Nanobody mutations against a Bacillaceae NAD(P)-binding protein

The target was an NAD(P)-binding protein from Bacillaceae, or possibly one domain of it.

Target sequence: MARIPLMLDLNEKNIVIVGGGVVAQRRVYSLVESGAFITVISPEVSEGIYIMWKQGLLSWMKKYFEPEDIHDAFLVIAATNHTEVNQSIKQVVPADTLFNMVEDVEQGNIEFPGYFKRGKLSISVSTGGSSPILTSKIKRDLEKVYDWRYEEYVDFLYECRKLIKISSIDRNEKKELLNNLLSDEFLNEDKQEKALEYLKRRLER

Starting nanobody, numbered sequentially along the chain: QVQLVESGGGLVQAGGSLRLSCAASGFTSDILFMAWYRQAPGKEREWVAAIFFHTSSTKYADSVKGRFTISRDNAKNTVYLQMNSLKPEDTAVYYCYVLTEDNYWGQGTQVTVSA

Structure prediction before any mutation:
């Protein structure tokens, strides 16, 4: 499989998810805050999809899938519980449209990795379909190492890098300062605040 | 284990107030939002209010706007429903709902508003 990881900007893109069960709900959940226009096509939907629809987070077409439903789609997701239905969707999806078949990622041209965020930090894990259990285990292990503290910590690093980058100090000193900020002590919020104040005073002169 | 613990229900006279709480624990996925639903005898379960965890934005059903306030404890996955100016029509079992990848419902807490 010749796949590489990409970070896609889905803002204002049309995404069609065919299916309304738990599988479809999990895919919607991963996309609902992307800024995409999500349409779910299914005669019935799970409680979670129904609730998201009532909250205005997606559009719901209460019907069976038809080929014209995807003519404007940037991404099509086949997420029904019926293999034959998922196959029929594949047959009509345009070749250059992004397509994910949840039950068999090799039958599409895009896959969704295990994934989590801590603000600006994103971590994705894929085993290429070899072991979803291993993918989940690795993801959980990484969530413990890069825990909730990293949301503020990565913002702190971003602010420090901005100050260091525009400063007049030499390149080797910039690199050394940036490396020093990776010490575990800077996971502490008070130490972050003091370090940022110190850099502002020293470097903005 | 996922647990949703509702509390704060009870009997109150019309015009009174109650505060419901829902403590959520044991989740392995980030919460998208928490909501309150209610079900009166012989009626379908209806949505009351929601709070979105990422933005802290809130939404209310028209029947409770201006009277009910949903809020959360920023340090915990605990959500509150402050119910003011209660009416007999508010009598129902109130259910906490949590949306992550999956759906989670509480066991419900009874609210009874007497005339």
């Amino acid at each position: 499989m010749a796949r590489i990881p990409l970070m896609l900007d889905l803002n204002e893109k049309n995404i069609v998810i065919v299916g309304g069960g738990v599988v479809a709900q999990r895919r919607v959940y991963s996309l609902v805050e992307s800024g995409a226009f999500i349409t779910v096509i299914s005669p019935e939907v799970s409680e979670g999809i129904y609730i998201m629809w009532k909250q205005g987070l997606l559009s719901w077409m209460k019907k069976y899938f038809e080929p014209e439903d995807i003519h404007d789609a940037f991404l099509v997701i086949a997420a029904t519980n019926h293999t034959e239905v998922n196959q029929s969707i594949k047959q009509v999806v345009p070749a250059d449209t992004l397509f994910n078949m949840v039950e068999d990622v090799e039958q599409g041209n895009i896959e969704f990795p295990g994934y989590f965020k801590r603000g600006k930090l994103s971590i994705s894990v894929s085993t290429g379909g070899s072991s979803p259990i291993l993918t989940s285990k690795i993801k959980r292990d990484l969530e413990k190492v890069y825990d909730w503290r990293y949301e503020e910590y990565v913002d702190f690093l971003y602010e420090c890098r901005k100050l260091i980058k525009i400063s007049s100090i030499d390149r080797n000193e910039k690199k050394e300062l940036l490396n020093n900020l990776l010490s575990d002590e800077f996971l502490n919020e008070d130490k972050q605040e003091k370090a940022l104040e110190y850099l502002k005073r020293r470097l903005e002169r | 284990q996922v647990q949703l613990v509702e509390s704060g229900g009870g009997l109150v006279q019309a015009g009174g107030s109650l505060r419901l709480s829902c403590a959520a624990s044991g989740f392995t996925s980030d919460i998208l939002f928490m909501a309150w639903y209610r079900q009166a005898p012989g009626k379908e379960r209806e949505w009351v209010a929601a709070i979105f965890f990422h933005t802290s934005s809130t939404k209310y059903a028209d029947s409770v706007k201006g009277r009910f306030t949903i809020s959360r404890d920023n340090a915990k996955n605990t959500v509150y429903l402050q119910m003011n100016s209660l009416k007999p029509e508010d009598t129902a079992v109130y259910y906490c709902y949590v949306l992550t990848e999956d759906n989670y419902w509480g066991q419900g807490t009874q609210v009874t508003v007497s005339a």

All structures and binding outcomes described here were computed rather than measured.

The first mutant combined Ala50Tyr in the nanobody's CDR2 with Thr100Glu in CDR3. Ala50 had grazed target Gln55, and Thr100 had lightly touched target Gln25 and Tyr29. The pair ranked far worse than the starting design, which remained the reference. Tyr50 lay against Gln55, Glu100 kept only a faint contact with Tyr29, and binder Lys59 lost its hydrogen bond to the Gln55 backbone. Crowding by the ring or the added charge could have been responsible.

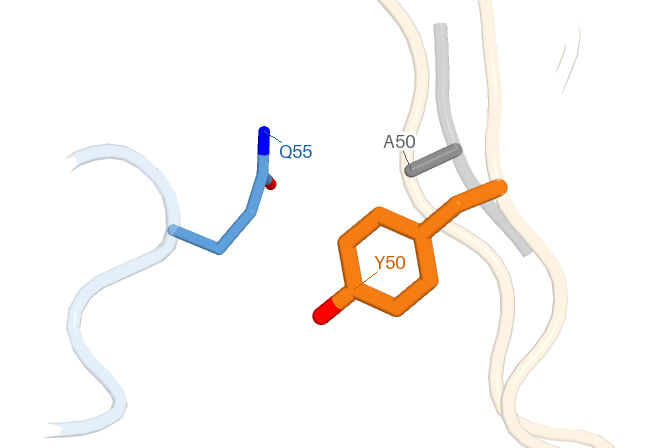
Ala50Tyr beside target Gln55, with the old side chain in gray, the new one in orange and the target in blue. Here and below, any dashes link polar atoms that lie close in one sampled model; the description keeps to bonds found in a majority of the models.

Tyr97Arg and Leu99Met replaced CDR3 residues that had rested on target Ile51 and Met52, respectively. Together they were predicted to destabilize the complex severely, and neither was kept. The nanobody could no longer be placed reliably on the target. A charged arginine is a plausible mismatch for this nonpolar helix face, although the methionine may also have contributed.

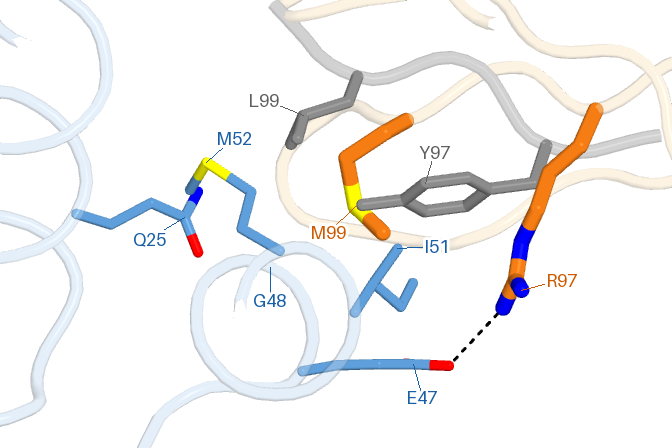
Tyr97Arg and Leu99Met with target Gln25, Glu47, Gly48, Ile51 and Met52.

In CDR1, Thr28Leu was paired with Phe33Leu. Thr28 had made no consistent contact, while Phe33 had leaned on target Ile51. This mutant ranked better and became the reference, carrying both leucines forward. Leu33 still met Ile51, and Leu28 just reached target Arg118, Arg140, Glu143 and Trp148. Binder Asp30 also settled against Trp148, and binder Tyr37 replaced Trp105 as a hydrogen-bond partner of target Glu47. The wider reach of CDR1 may have helped, but neither mutation was tested alone.

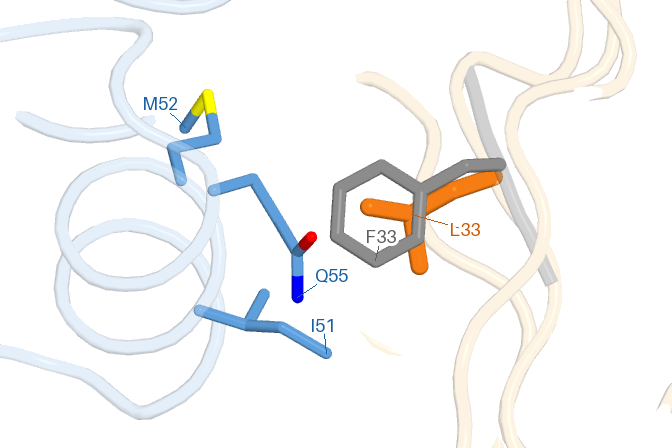
Phe33Leu with target Ile51, Met52 and Gln55.

Ala50Phe came next, at an alanine that only brushed target Ile51 and Gln55. The mutant ranked far worse and was dropped. No dependable binding arrangement emerged, so there were no new contacts to inspect. The alanine probably occupied a space too shallow for an aromatic ring.

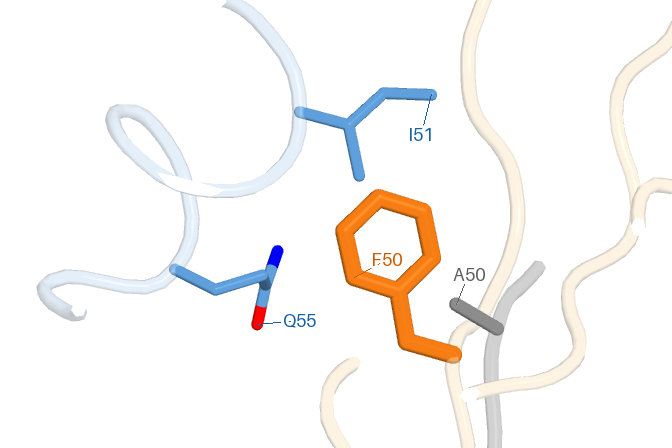
Ala50Phe near target Ile51 and Gln55.

Leu99Met was then combined with Asp102Leu. Leu99 had sat against target Gly48 and Met52, and Asp102, also in CDR3, had formed a salt bridge with target Arg26. A large destabilization was predicted, and the reference stood. The mutant's position on the target was uncertain. Leucine cannot form the salt bridge, but Leu99Met had now appeared in two poorly ranked mutants, so exchanging a branched side chain for a flexible one was also suspect.

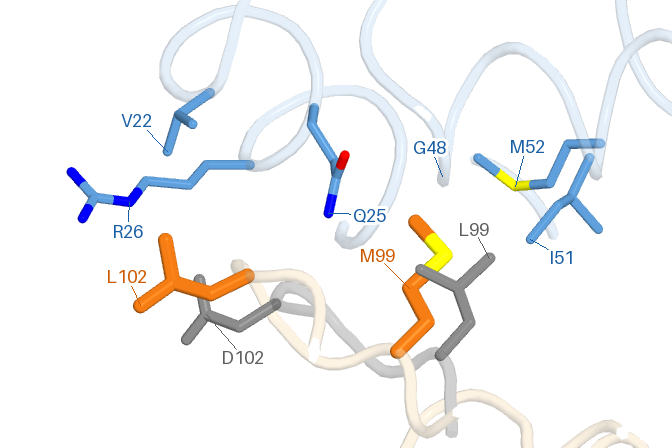
Leu99Met and Asp102Leu with target Gln25, Arg26, Gly48 and Met52.

Another CDR1 mutant introduced Phe27Ile and, through Leu33Phe, restored the original ring at position 33. Phe27 had grazed target Trp148, and Leu33 had contacted target Ile51. The ranking was essentially unchanged, so neither mutation was adopted. Ile27 found no lasting partner, while Phe33 covered Ile51 and target Gln55. The hydrogen bond to target Glu47 moved back from binder Tyr37 to Trp105, and binder Leu32 lost its packing against target Tyr29. Position 33 appeared to tolerate either residue, though opposing effects could have cancelled.

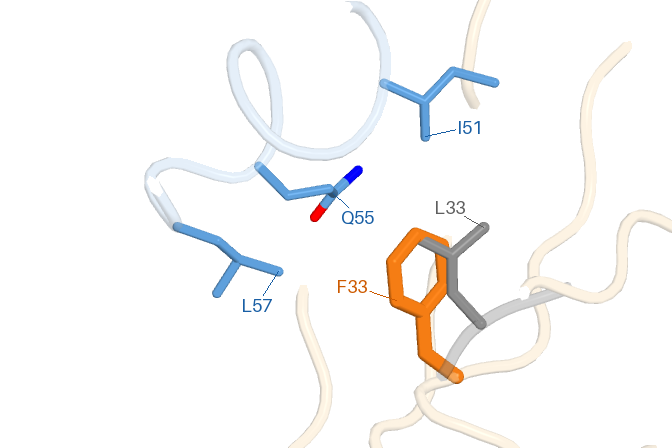
Leu33Phe with target Ile51, Gln55 and Leu57.

Leu32Tyr and Glu101Arg were tested together. Leu32 in CDR1 had nestled among target Tyr29, Val32, Glu33 and Met52. Glu101 in CDR3 had lain against target Arg26 and Tyr29, with a backbone hydrogen bond to Gln25. The mutant ranked far worse and was discarded. Tyr32 contacted target Tyr29 and Leu57, making a backbone hydrogen bond to the former, but lost the leucine's other partners. Arg101 retained the glutamate's contacts while placing positive charge near target Arg26 and Arg27. Both repulsion and poorer packing were plausible costs.

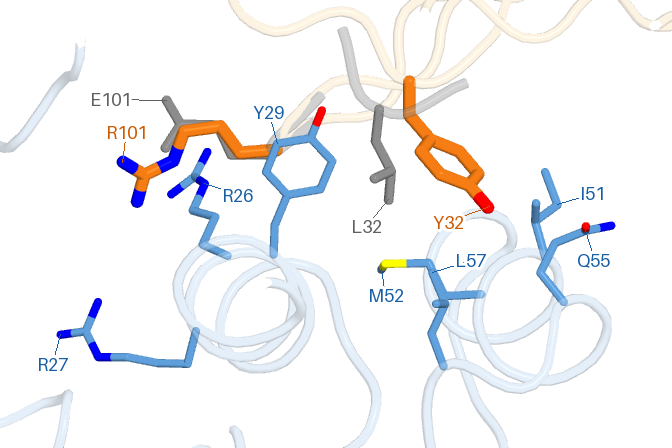
Leu32Tyr and Glu101Arg with target Arg26, Arg27, Tyr29, Met52 and Leu57.

Thr100Leu altered a CDR3 residue in marginal contact with target Gln25 and Tyr29. It was predicted to destabilize the complex, and threonine stayed. Leucine actually packed more fully against Tyr29, so the contacts did not explain the result. The polar, beta-branched threonine may have suited the loop's shape better.

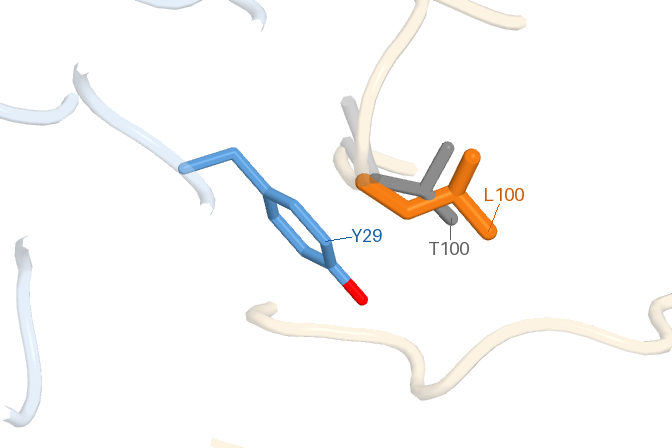
Thr100Leu beside target Tyr29.

Asp30Arg in CDR1 came with His54Ser in CDR2. Asp30 had made a backbone hydrogen bond to target Tyr29 and rested on Trp148, while His54 had hydrogen-bonded to target Glu33. The pair was predicted to stabilize the complex, and both entered the reference. Arg30 kept the aspartate's contacts and added a salt bridge to Glu33, to which Ser54 also hydrogen-bonded. Binder Phe27 gained a backbone hydrogen bond to Trp148, and binder Ala50 closed against target Ile51. The new charge pairing was a likely contributor, though its effect could not be separated from the serine's.

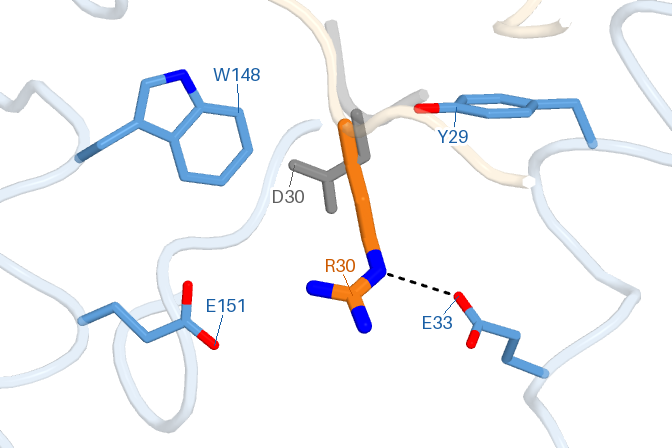
Asp30Arg with target Tyr29, Glu33, Trp148 and Glu151.

The next mutant carried Leu32Ile and Ser57His. Leu32 had contacted target Tyr29, Val32, Glu33 and Met52, whereas Ser57 in CDR2 had only skimmed target Gln55. It ranked far worse, leaving the reference in place. Ile32 retained only Tyr29, and His57 made no persistent contact. Binder Trp47 and Ala50 also lost their packing against target Ile51, as did binder Phe52 against Glu33. The losses suggested that position 32 depended on shape as well as hydrophobicity, although histidine may have shared the cost.

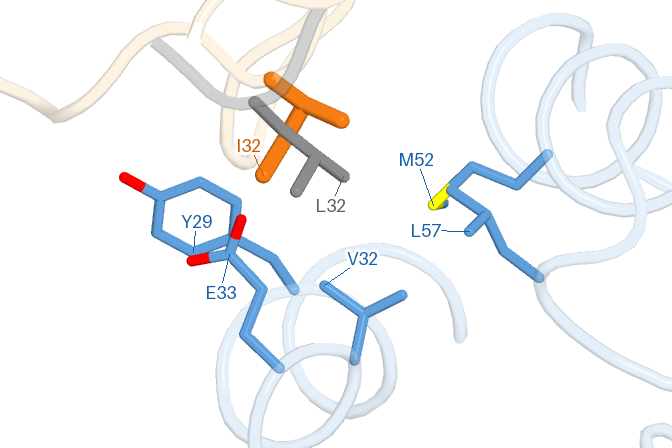
Leu32Ile among target Tyr29, Val32, Glu33, Met52 and Leu57.

Ala50Tyr was then tried alone. By now Ala50 lay against target Ile51 and Gln55 and made a backbone hydrogen bond to the latter. The mutation ranked worse and was not retained. Tyr50 touched both residues but lacked the hydrogen bond. Binder Trp47 came away from Ile51, and binder Phe52 shifted from target Glu33 to Gln55. As with phenylalanine, the ring was probably too bulky to fit without disturbing its neighbours.

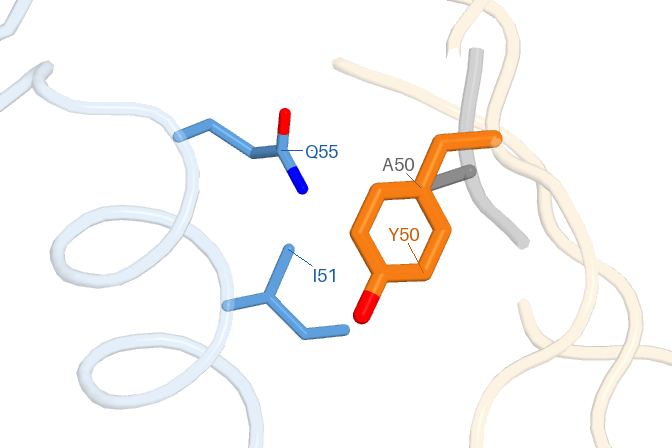
Ala50Tyr near target Ile51 and Gln55.

Leu32Ser and Leu99Val shortened two side chains that shared target Met52. Leu32 had also met target Tyr29, Val32 and Glu33, and Leu99 had covered target Gly48. These mutations were predicted to destabilize the complex greatly, so both leucines stayed. No bound structure could be assigned with confidence. Removing nonpolar bulk around Met52 probably left the centre of the interface underfilled.

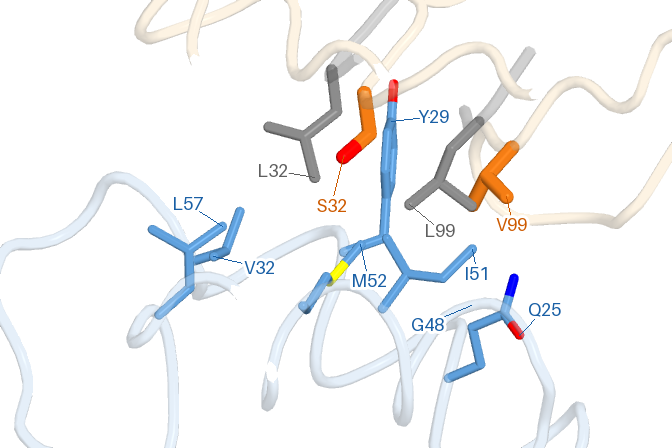
Leu32Ser and Leu99Val with target Tyr29, Val32, Gly48, Ile51 and Met52.

Lys59His in CDR2 was paired with Asp102Thr in CDR3. Lys59 had rested against target Gln55, and Asp102 had supplied the salt bridge to target Arg26. The mutant ranked worse and was set aside. His59 kept the Gln55 contact and added a hydrogen bond, but Thr102 only brushed target Gln25 and Arg26. Binder Phe52 again moved from target Glu33 to Gln55. The lost salt bridge may have outweighed the new hydrogen bond.

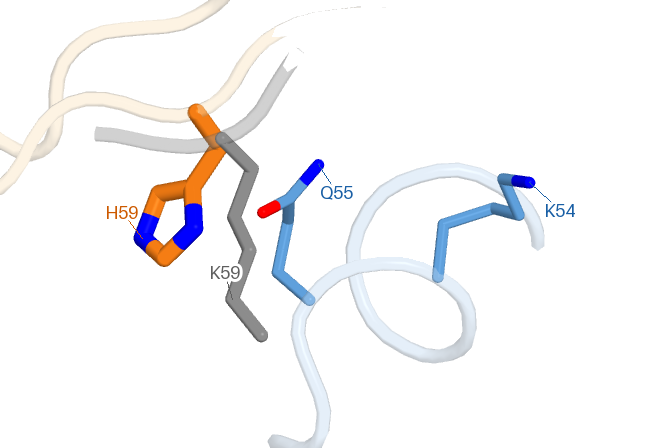
Lys59His beside target Lys54 and Gln55.

Phe52Leu replaced a CDR2 ring that had lain across target Glu33 and Leu57. This single mutation ranked better and was taken into the reference. Leu52 kept only the Leu57 contact, and binder Arg30 stopped packing against target Trp148, so the contacts offered no clear explanation. A smaller aliphatic residue may have matched Leu57 while leaving Glu33 more room for its polar partners.

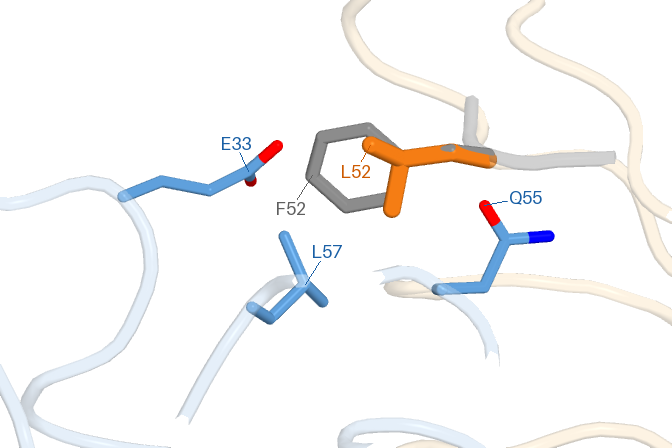
Phe52Leu with target Glu33, Gln55 and Leu57.

Phe27Met and Ala35Met both fell in CDR1. Phe27 had made a backbone hydrogen bond to target Trp148, and Ala35 had scarcely reached target Ile51. The pair was predicted to destabilize the complex and was not carried forward. Met27 had no stable contact. Met35 pressed against Ile51, but binder Leu33 moved from there to target Gln55, and binder Tyr37 lost its hydrogen bond and packing with target Glu47. Met35 may have displaced useful contacts while Met27 loosened the start of the loop.

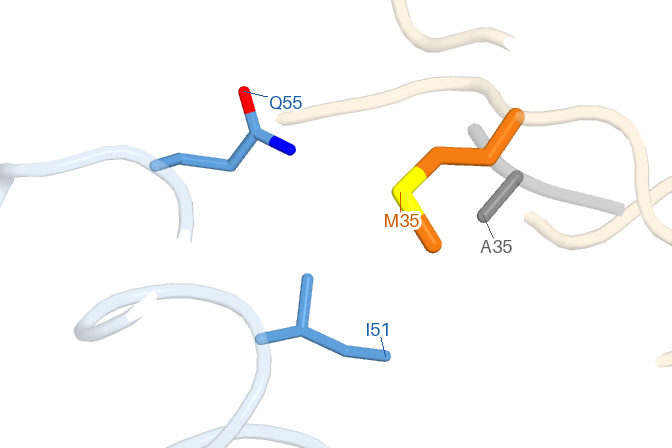
Ala35Met near target Ile51 and Gln55.

Leu32Gly and Ser57Gly each removed a side chain. Leu32 had been surrounded by target Tyr29, Val32, Glu33, Met52 and Leu57, and Ser57 had grazed target Gln55. This mutant ranked worse, and the reference was kept. Gly32 made only a backbone hydrogen bond to Tyr29, and Gly57 had no regular partner. Binder Leu99 gained contact with Tyr29, but binder Leu28 and Ala50 lost their backbone hydrogen bonds to the target, and Leu28 left target Glu143. An emptied pocket and more flexible loops were the likely costs.

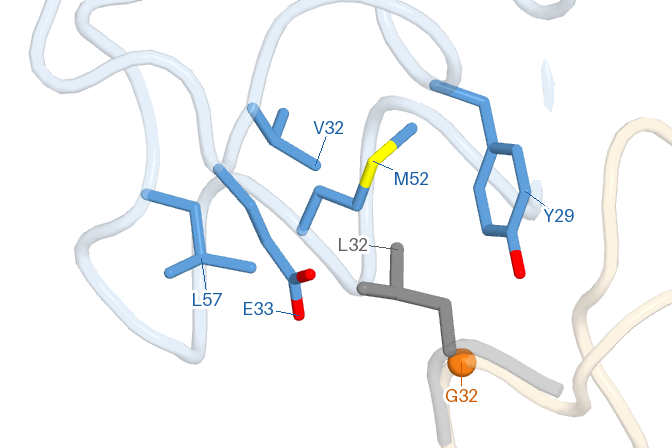
Leu32Gly among target Tyr29, Val32, Glu33, Met52 and Leu57.

The best design overall carried Thr28Leu, Asp30Arg, Phe33Leu, Phe52Leu and His54Ser. It ranked far better than the starting nanobody, and its interface was predicted with confidence.

Final sequence: QVQLVESGGGLVQAGGSLRLSCAASGFLSRILLMAWYRQAPGKEREWVAAILFSTSSTKYADSVKGRFTISRDNAKNTVYLQMNSLKPEDTAVYYCYVLTEDNYWGQGTQVTVSA

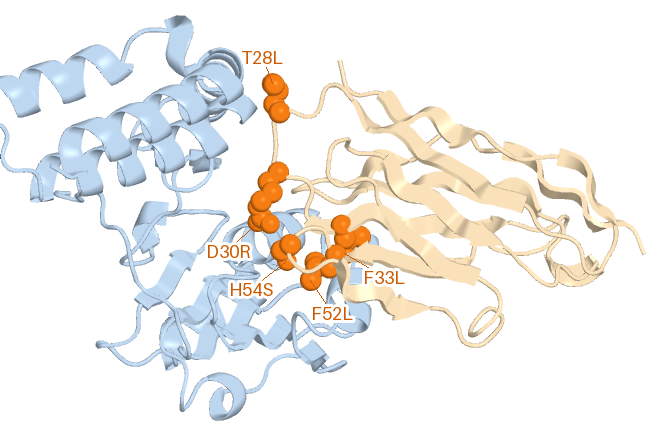
The whole final complex, with the target in pale blue, the binder in pale orange and the side chains that differ from the start as orange spheres.

The predictions favored a closely fitted hydrophobic centre. Binder Leu32 filled the space among target Tyr29, Val32, Glu33, Met52 and Leu57, while binder Tyr97 and Leu99 covered the target helix at Gly48, Ile51 and Met52. Every mutant that altered these binder residues ranked worse, though each carried two mutations. Binder Leu33 and framework Tyr37 and Trp47 added to the packing around Ile51. Single mutations supported a small alanine at binder position 50, leucine over phenylalanine at 52, and threonine over leucine at 100.

Around that centre, the predictions favored complementary charges: acidic binder residues at 101 and 102 near target Arg26, and arginine at 30 with a hydrogen-bonding serine at 54 facing target Glu33. In the best design, binder Asn103 hydrogen-bonded to target Gln25 and Gly48, and binder Phe27 and Leu28 extended the interface toward target Trp148, Arg118 and the helix bearing Glu143. The predictions argued against aromatic rings at binder position 50 and, less directly, against reshaping Leu32 or Leu99, placing positive charge at 97 or 101, removing the acid at 102, or adding bulk at 35.